Fitting an antibody Fv to a HicA family toxin

This site poses a mixed chemical problem: aromatic rings and prolines lie among charged side chains and exposed backbone, so a binder has to cover greasy surface without stranding polar groups. The target is a type II toxin-antitoxin system HicA family toxin from a Chloroflexota bacterium, possibly just one domain of it.

Target sequence: MDQPIRYRALLELVPHYGVFEDPRRGKGSERLWIRQLPDGSKRSIPVTCHHTGDVVGVGLVKAIRRRLLLTEKDGVPDEEFYARK

Starting Fv: VH: EVQLQESGPSLVKPSQTLSLTCSVTGDPKSRPYWSWIRKFPGNKLEYMGYINSEGSTKYHPSLKSRISITRDTSKNQHYLQLSSVTTEDTATYYCANGNPFYWGEGTLVTVSA VL: DIVLTQSPATLSVTPGDSVSLSCRASQSVNHYLHWYQQKSHESPRLLIKYAKFRESGIPSRFSGSGSGTDFTLSINSVETEDFGMYFCQQSAGFPATFGGGTKLEIK

Here is the predicted structure of the unmutated complex.
């Protein structure tokens, strides 16, 4: 079950799955997050945050996980995903 | 934890098909890709290809004409077939989960007349 | 294919020494560079993923650094159980490729 998480905590979590911010892209508070896949392709999602302490709501957490292939259906159990905090 | 165990013949004659099984136990968390990798004498590692959770495969171009990776989800097993082997296919074969890889125990396959 | 070049090929040290192992990529792999240890008669073990993130259970004397094309695995105060082969691997492109390895051996 997805849950809200602070942006700071999410930033520390996602690199463990190979998700990194594209330094050449982003505009203001919008950042492009990229995940490199084993087939040689990439997945990306724009993520907006005004402050690192902001809470990322369940809806955006779900969108990030779906787009970057980090859901339970993709083989990433909720317990594992959130355990990395 | 995921545990991977390779099995199959340790000796194969030239021109035959090398067939190996990867038996999987445990939870493959966040790692939907199942790969075969081989290590030649002299410590050279070669990535051979994968099968994903949807059954799609992708193979190293140098092996594409000779390799087949398949699965049986009911047995939690993945299979490697490499046809028309030569002595240059002698290697330790590993199955692996994810990328970066979590490796099985490996099985030495010798191709010799 | 992305070529990974490891140096040195062999590194002879006394336990307690600190060492650095190099991996260079033929093109940028960004952060998608991983390090493995393989001891005699064992399978490779993941040490460091995505250049700098230590895998669970790996001692803190192992650390990784670098991005793009130049990467380093550092071992602070080598212990006797650390001797063996070390490989880098990239996941930025297909196929995955490996370096030729560095053998860490006792002096």
């Amino acid at each position: 079950m997805d849950q809200p998480i602070r942006y700071r905590a999410l930033l520390e979590l996602v690199p463990h799955y190979g998700v990194f911010e594209d330094p050449r892209r982003g505009k203001g508070s919008e950042r492009l997050w990229i995940r490199q896949l084993p087939d040689g392709s990439k997945r990306s999602i724009p993520v907006t945050c005004h402050h690192t302490g902001d809470v990322v709501g369940v809806g955006l957490v779900k969108a990030i996980r779906r787009r970057l292939l980090l859901t339970e259906k993709d083989g990433v159990p909720d317990e594992e995903f959130y355990a990395r905090k | 934890e995921v545990q991977l165990q390779e099995s199959g013949p340790s000796l194969v004659k030239p021109s035959q098909t090398l067939s190996l099984t990867c038996s999987v136990t445990g939870d493959p968390k966040s790692r939907p890709y199942w790969s075969w990798i081989r290590k030649f004498p002299g410590n050279k590692l070669e990535y051979m290809g994968y099968i994903n959770s949807e059954g799609s495969t992708k193979y190293h171009p140098s092996l594409k004409s000779r390799i087949s990776i398949t699965r049986d989800t009911s047995k939690n097993q993945h299979y490697l077939q490499l046809s028309s082997v030569t002595t240059e296919d002698t290697a330790t074969y590993y199955c692996a989960n994810g990328n970066p890889f979590y490796w099985g125990e490996g099985t030495l396959v010798t191709v010799s007349a | 294919d992305i070529v990974l070049t490891q140096s040195p090929a062999t590194l002879s040290v006394t336990p307690g020494d600190s060492v650095s192992l190099s991996c260079r990529a033929s093109q940028s792999v960004n952060h998608y560079l991983h390090w493995y240890q393989q001891k005699s008669h064992e399978s490779p073990r993941l040490l460091i993923k995505y250049a700098k993130f230590r895998e669970s259970g790996i001692p803190s004397r192992f650390s990784g650094s670098g991005s793009g094309t130049d990467f380093t695995l550092s071992i602070n105060s080598v212990e006797t159980e650390d001797f063996g082969m070390y490989f880098c691997q990239q996941s930025a492109g297909f196929p995955a490729t490996f370096g030729g390895g560095t053998k860490l051996e006792i002096k």

Every structure and binding outcome here comes from computational prediction, and none has been measured. Numbering runs sequentially along each chain rather than following an antibody scheme. Antibody residues are marked VH or VL, and unmarked residues belong to the toxin. Each mutant is built on the current lead and compared with it.

1. VH S53R with VH N99F gives a predicted gain. VH Ser53 in CDR-H2 has no steady contact, whereas the longer arginine grazes Glu72, Lys73, Asp74 and Gly75, a stretch whose net negative charge may suit it. In CDR-H3, VH Phe99 rests on Pro38 as the asparagine did, but offers the proline a nonpolar face. Either could be responsible, and both enter the current lead.

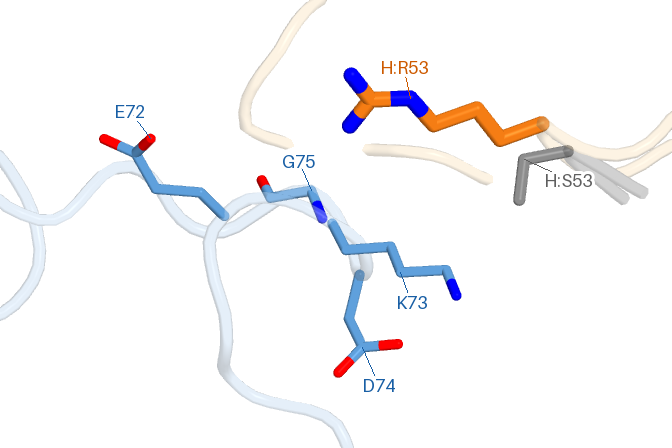
VH S53R beside toxin Glu72, Lys73, Asp74 and Gly75, with the old side chain gray, the new one orange and the target's residues blue. These views use one predicted model apiece and draw its polar contacts as dashes; the text goes by what most predictions agree on, which may be fewer bonds.

2. Combining VH S30T and VL Y32K sharply reduces predicted binding. The model no longer places the Fv with confidence, so there are no new contacts to read. VH Ser30 only brushes Gly75. VL Tyr32 in CDR-L1, however, hydrogen bonds to the backbone of Gly18 and Gln36 and lies against both, as well as Phe20. A flexible, charged lysine is a poor copy of that ring, making it the likelier culprit.

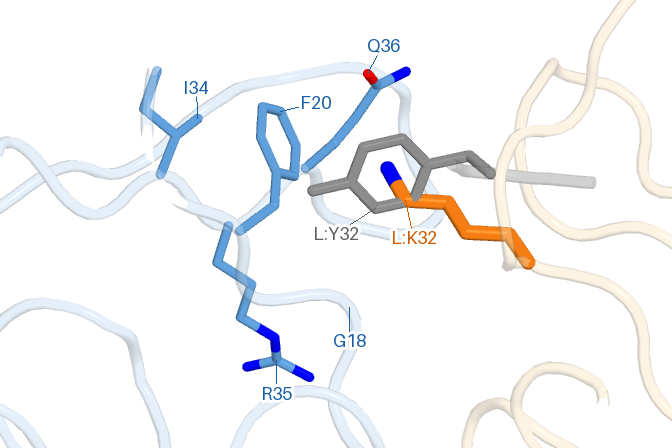
VL Y32K with toxin Gly18, Phe20, Ile34, Arg35 and Gln36.

3. VL Y50S plus VL F53S produces a large predicted loss. In the current lead these CDR-L2 rings cover the end of a helix and the loop after it: VL Tyr50 lies on His16, Tyr17, Gly18 and Phe20, and VL Phe53 on Pro15, His16 and Phe20. Two small serines presumably leave the patch bare, and no reliable complex emerges.

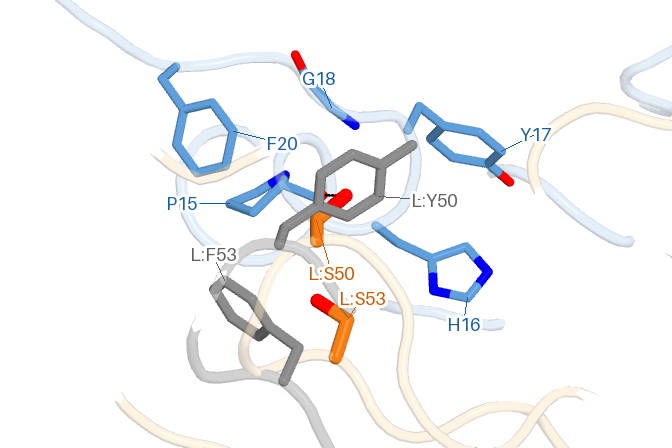
VL Y50S and F53S with toxin Pro15, His16, Tyr17, Gly18 and Phe20.

4. With VL Y32T and VL F94H, the Fv is much less likely to bind, by the model. Its placement is uncertain. Threonine is probably too short to bridge Gly18 and Gln36 as the tyrosine does, though changing VL Phe94, which leans on Asp39 from CDR-L3, may also contribute.

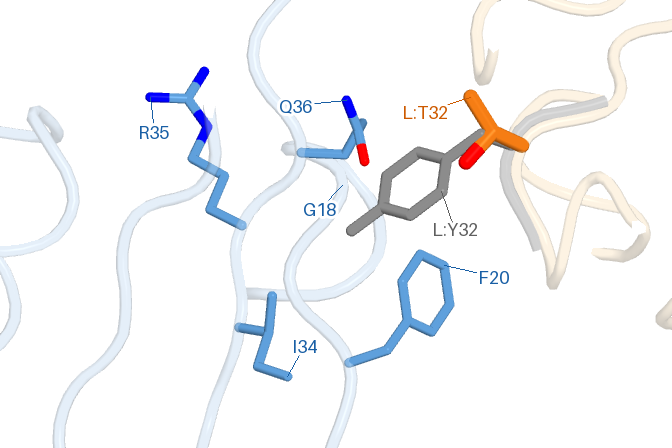
VL Y32T near toxin Gly18, Phe20, Ile34, Arg35 and Gln36.

5. The set VH K29S, VH R53Q, VH F99V and VL H31Y is predicted to diminish binding. VH position 29 loses its faint touch on Gly75, and VH Gln53 grazes only Lys73. VH Val99 still meets Pro38, and VL Tyr31 still meets Phe20. Thinner coverage around Gly75 or a smaller group on Pro38 could explain the loss, but these effects cannot be separated.

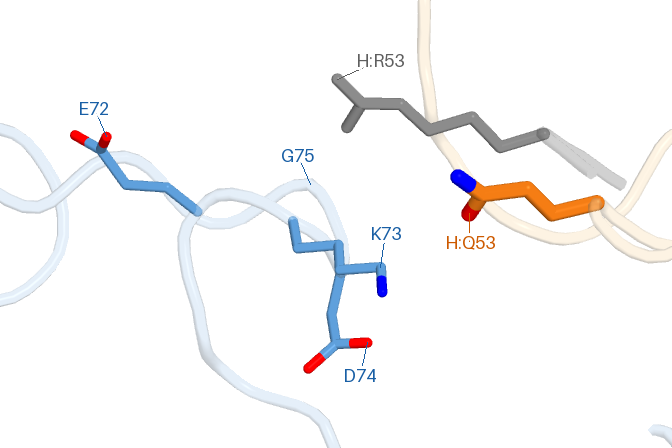
VH R53Q alongside toxin Glu72, Lys73, Asp74 and Gly75.

6. VL F53L alone improves predicted binding. Leucine keeps the contacts with Pro15 and His16 while giving up Phe20. Elsewhere, VL Lys49 settles against His16 and VH Ser30 against Pro77. A smaller hydrophobic side chain may let the Fv seat more comfortably on this helix. The mutation joins the current lead.

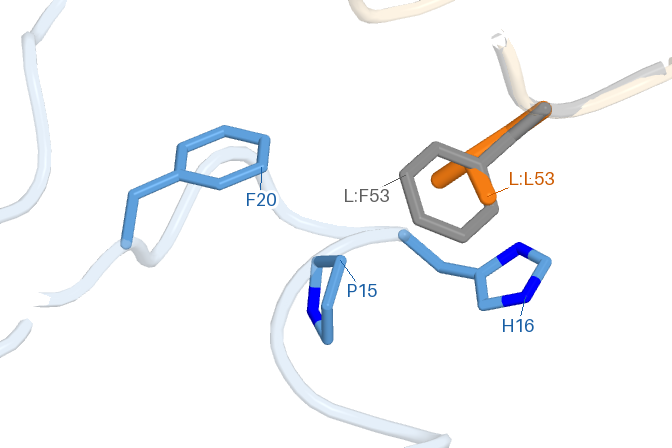
VL F53L facing toxin Pro15, His16 and Phe20.

7. For VH K58T together with VL Y32N, Y50R and S91Y, the predicted loss is severe. Both tyrosines around Phe20 go at once, as does VH Lys58, which hydrogen bonds to the Asp39 backbone. VL Ser91, in light contact with Gln36 and Leu37, becomes much bulkier. With no trustworthy model of the complex, the blame cannot be divided.

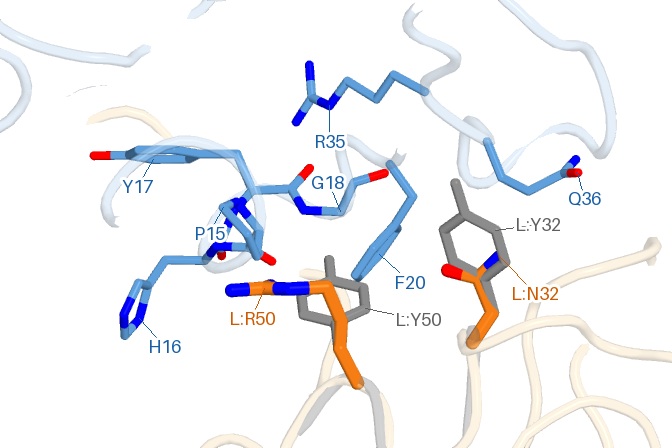
VL Y50R and Y32N, laid onto the earlier design's pose, with toxin Pro15, His16, Tyr17, Gly18, Phe20, Arg35 and Gln36.

8. Introducing VH F101E and VL A92E leaves predicted binding greatly reduced. VH position 101 has no steady toxin contact in either form, and VL Glu92 keeps the alanine's backbone hydrogen bond to Gln36 without gaining a charge partner. VH Tyr33 picks up Asp39, but VH Ser30, VH Lys58 and VL Lys49 lose their packing on Pro77, Asp39 and His16, respectively. These shifts do not clearly explain so large a drop.

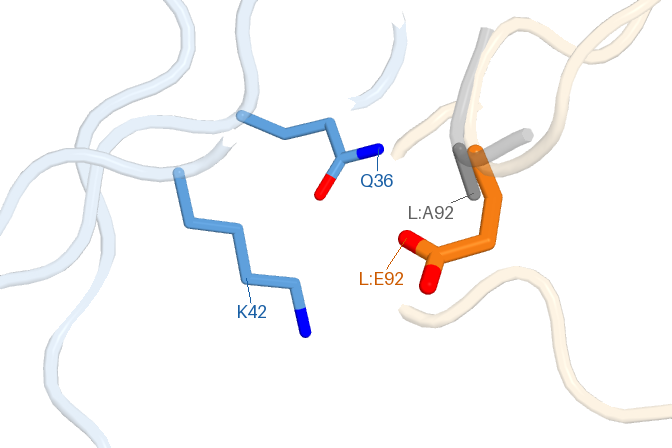
VL A92E near toxin Gln36 and Lys42.

9. VL L53W, on its own, brings a predicted loss. Tryptophan touches Pro15 and His16 just as leucine does, so the extra bulk buys no new partner. Since leucine also outdoes phenylalanine, this spot seems to prefer a compact aliphatic group to a ring.

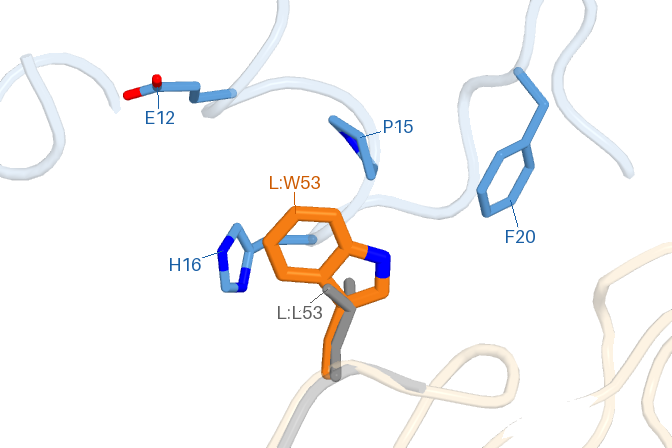
VL L53W with toxin Glu12, Pro15, His16 and Phe20.

10. After VH S30I, P32G, W34Q and F101E, predicted binding is essentially unchanged. VH Ile30 lets go of Pro77, VH Gly32 skims Asp74 as the proline did, and VH positions 34 and 101 stay off the toxin. VH Tyr33 gains a hydrogen bond and packing with Asp39, perhaps offsetting the packing lost between VH Lys58 and Asp39 and between VH Phe99 and Pro38. VH F101E is thus tolerable in this setting, but the current lead stays.

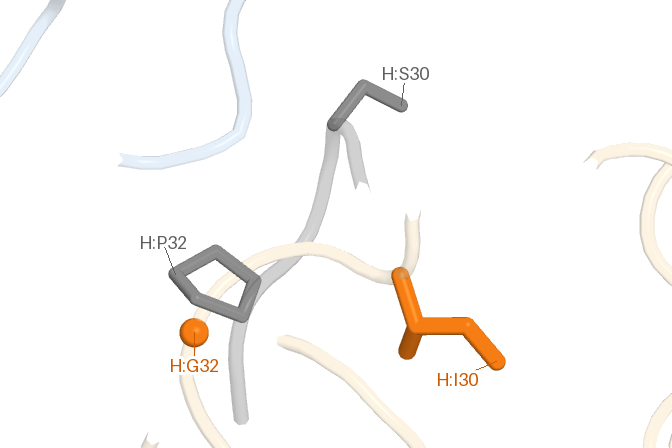
VH S30I and P32G, with the old binder laid onto the new pose and no toxin residue close enough to draw.

11. Pairing VL Y32S with VL A92L is predicted to diminish binding drastically. The model finds no convincing way to dock the mutant. VL position 92 bonds to Gln36 through its backbone, which leucine could in principle still do, so suspicion falls mainly on losing the ring and long reach of VL Tyr32.

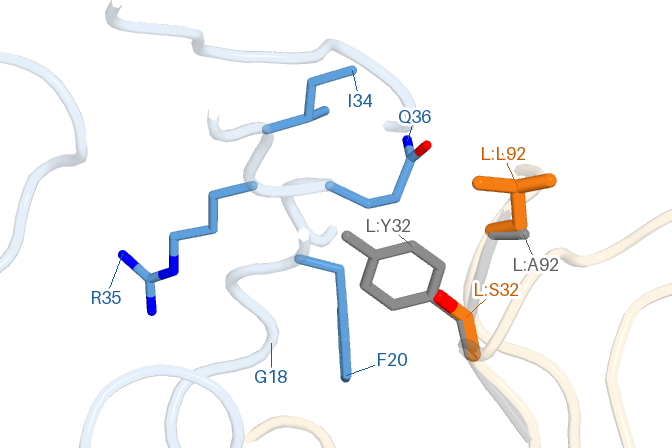
VL Y32S and A92L, laid onto the earlier design's pose, with toxin Gly18, Phe20, Ile34, Arg35 and Gln36.

12. VH Y50M and F99M, combined with VL S91H and A92E, are predicted to boost binding. The flexible methionines preserve the old packing, VH Met50 on Pro38 and Asp39 and VH Met99 on Pro38. VL His91 turns a glancing contact into packing on Gln36 and a hydrogen bond to its backbone. VL Glu92 keeps its own backbone bond and now forms a salt bridge with Lys42, absent in mutant 8. VL Lys49 slips off His16. The new polar pairings plausibly drive the gain, though no mutation is isolated, and all four pass into the current lead.

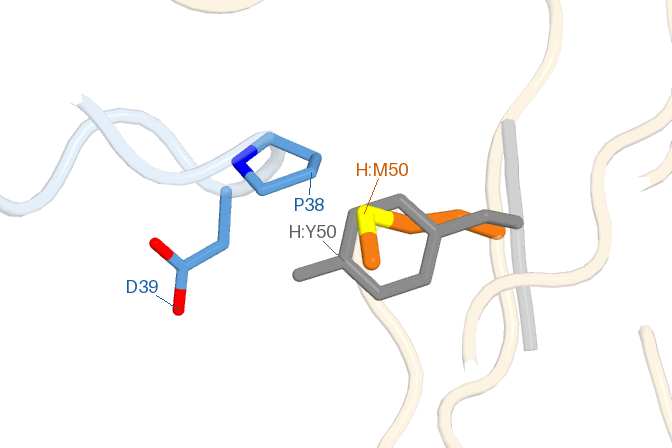
VH Y50M against toxin Pro38 and Asp39.

13. Making VH P32Q, Y33I and R53K along with VL Y50H causes a steep predicted loss. VH Gln32 still skims Asp74, VH Ile33 still sits on Pro38, and VH Lys53 gains a hydrogen bond to the Lys73 backbone. VL His50 bonds to the Pro15 backbone and retains Gly18 and Phe20, but no longer covers His16 or Tyr17. The added hydrogen bonds apparently cannot replace the lost aromatic surface.

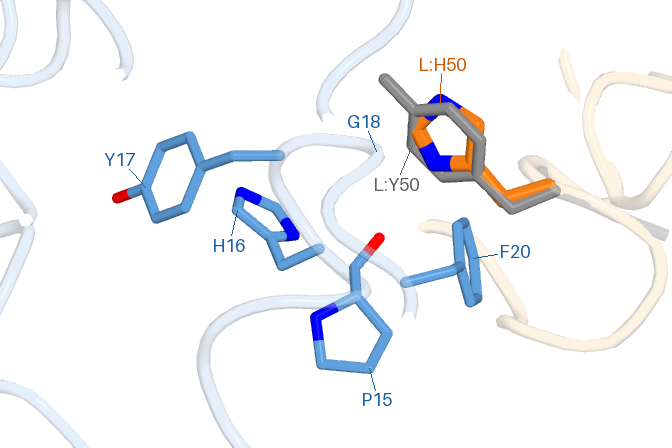
VL Y50H with toxin Pro15, His16, Tyr17, Gly18 and Phe20.

14. The single mutation VH S30A makes no real difference to predicted binding. Serine in CDR-H1 now only brushes Gly75 and Glu80, and alanine similarly brushes Asp74 and Gly75. The hydroxyl seems dispensable at this edge, and the current lead is retained.

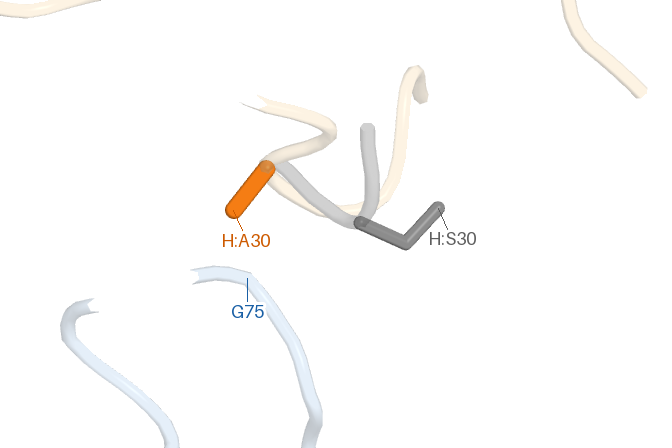
VH S30A near toxin Gly75, with the old binder laid onto the new pose.

15. Carrying VH Y33V and R53Q with VL H31F and Y32N, the Fv is less likely to bind, by the model. VH Val33 stays on Pro38, VL Phe31 stays on Phe20, and VH Gln53 hydrogen bonds to the Lys73 backbone. VL Asn32 holds only its packing on Gln36, losing the tyrosine's hydrogen bonds and its coverage of Gly18 and Phe20. That is the most evident cost, although the other mutations may share in it.

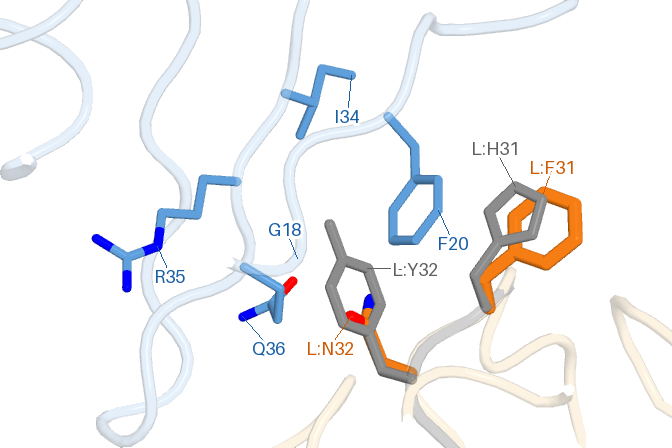
VL Y32N and H31F with toxin Gly18, Phe20, Ile34, Arg35 and Gln36.

The best design overall is mutant 12, with a confidently modelled interface and a large predicted gain over the start. It carries VH Y50M, S53R and N99M, and VL F53L, S91H and A92E.

Final Fv: VH: EVQLQESGPSLVKPSQTLSLTCSVTGDPKSRPYWSWIRKFPGNKLEYMGMINREGSTKYHPSLKSRISITRDTSKNQHYLQLSSVTTEDTATYYCANGMPFYWGEGTLVTVSA VL: DIVLTQSPATLSVTPGDSVSLSCRASQSVNHYLHWYQQKSHESPRLLIKYAKLRESGIPSRFSGSGSGTDFTLSINSVETEDFGMYFCQQHEGFPATFGGGTKLEIK

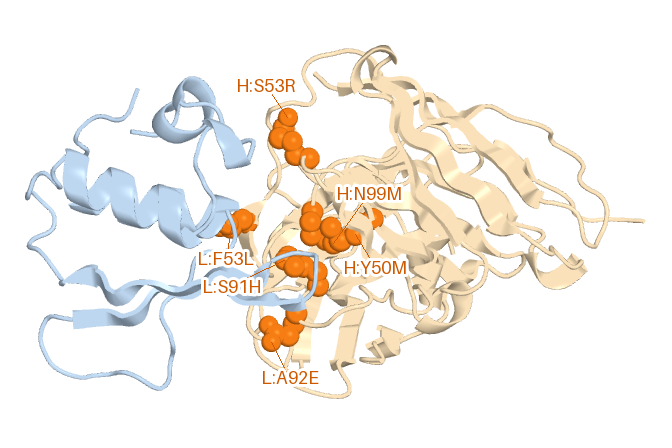
The whole final complex, with the toxin pale blue, the Fv pale orange and side chains that differ from the start as orange spheres.

The predictions favor tyrosines at VL 32 and VL 50, covering the His16 to Phe20 patch, with VL Tyr32 also bonding to the backbone of Gly18 and Gln36. Every mutant replacing either fares worse, though always with other mutations present. The cleanest evidence is at VL 53, where Pro15 and His16 prefer leucine to larger rings.

Around Pro38 and Asp39, the favored design uses mostly nonpolar packing from VH Tyr33, Met50 and Met99 and VL Phe94, with VH Lys58 bonding to the Asp39 backbone. It meets Gln36 and Lys42 with polar partners, VL His91 and Glu92. VH 30 looks permissive, while the value of VH Arg53 remains unseparated. The model argues against shrinking the two VL tyrosines, adding bulk at VL 53, or trading broad packing for a stray hydrogen bond.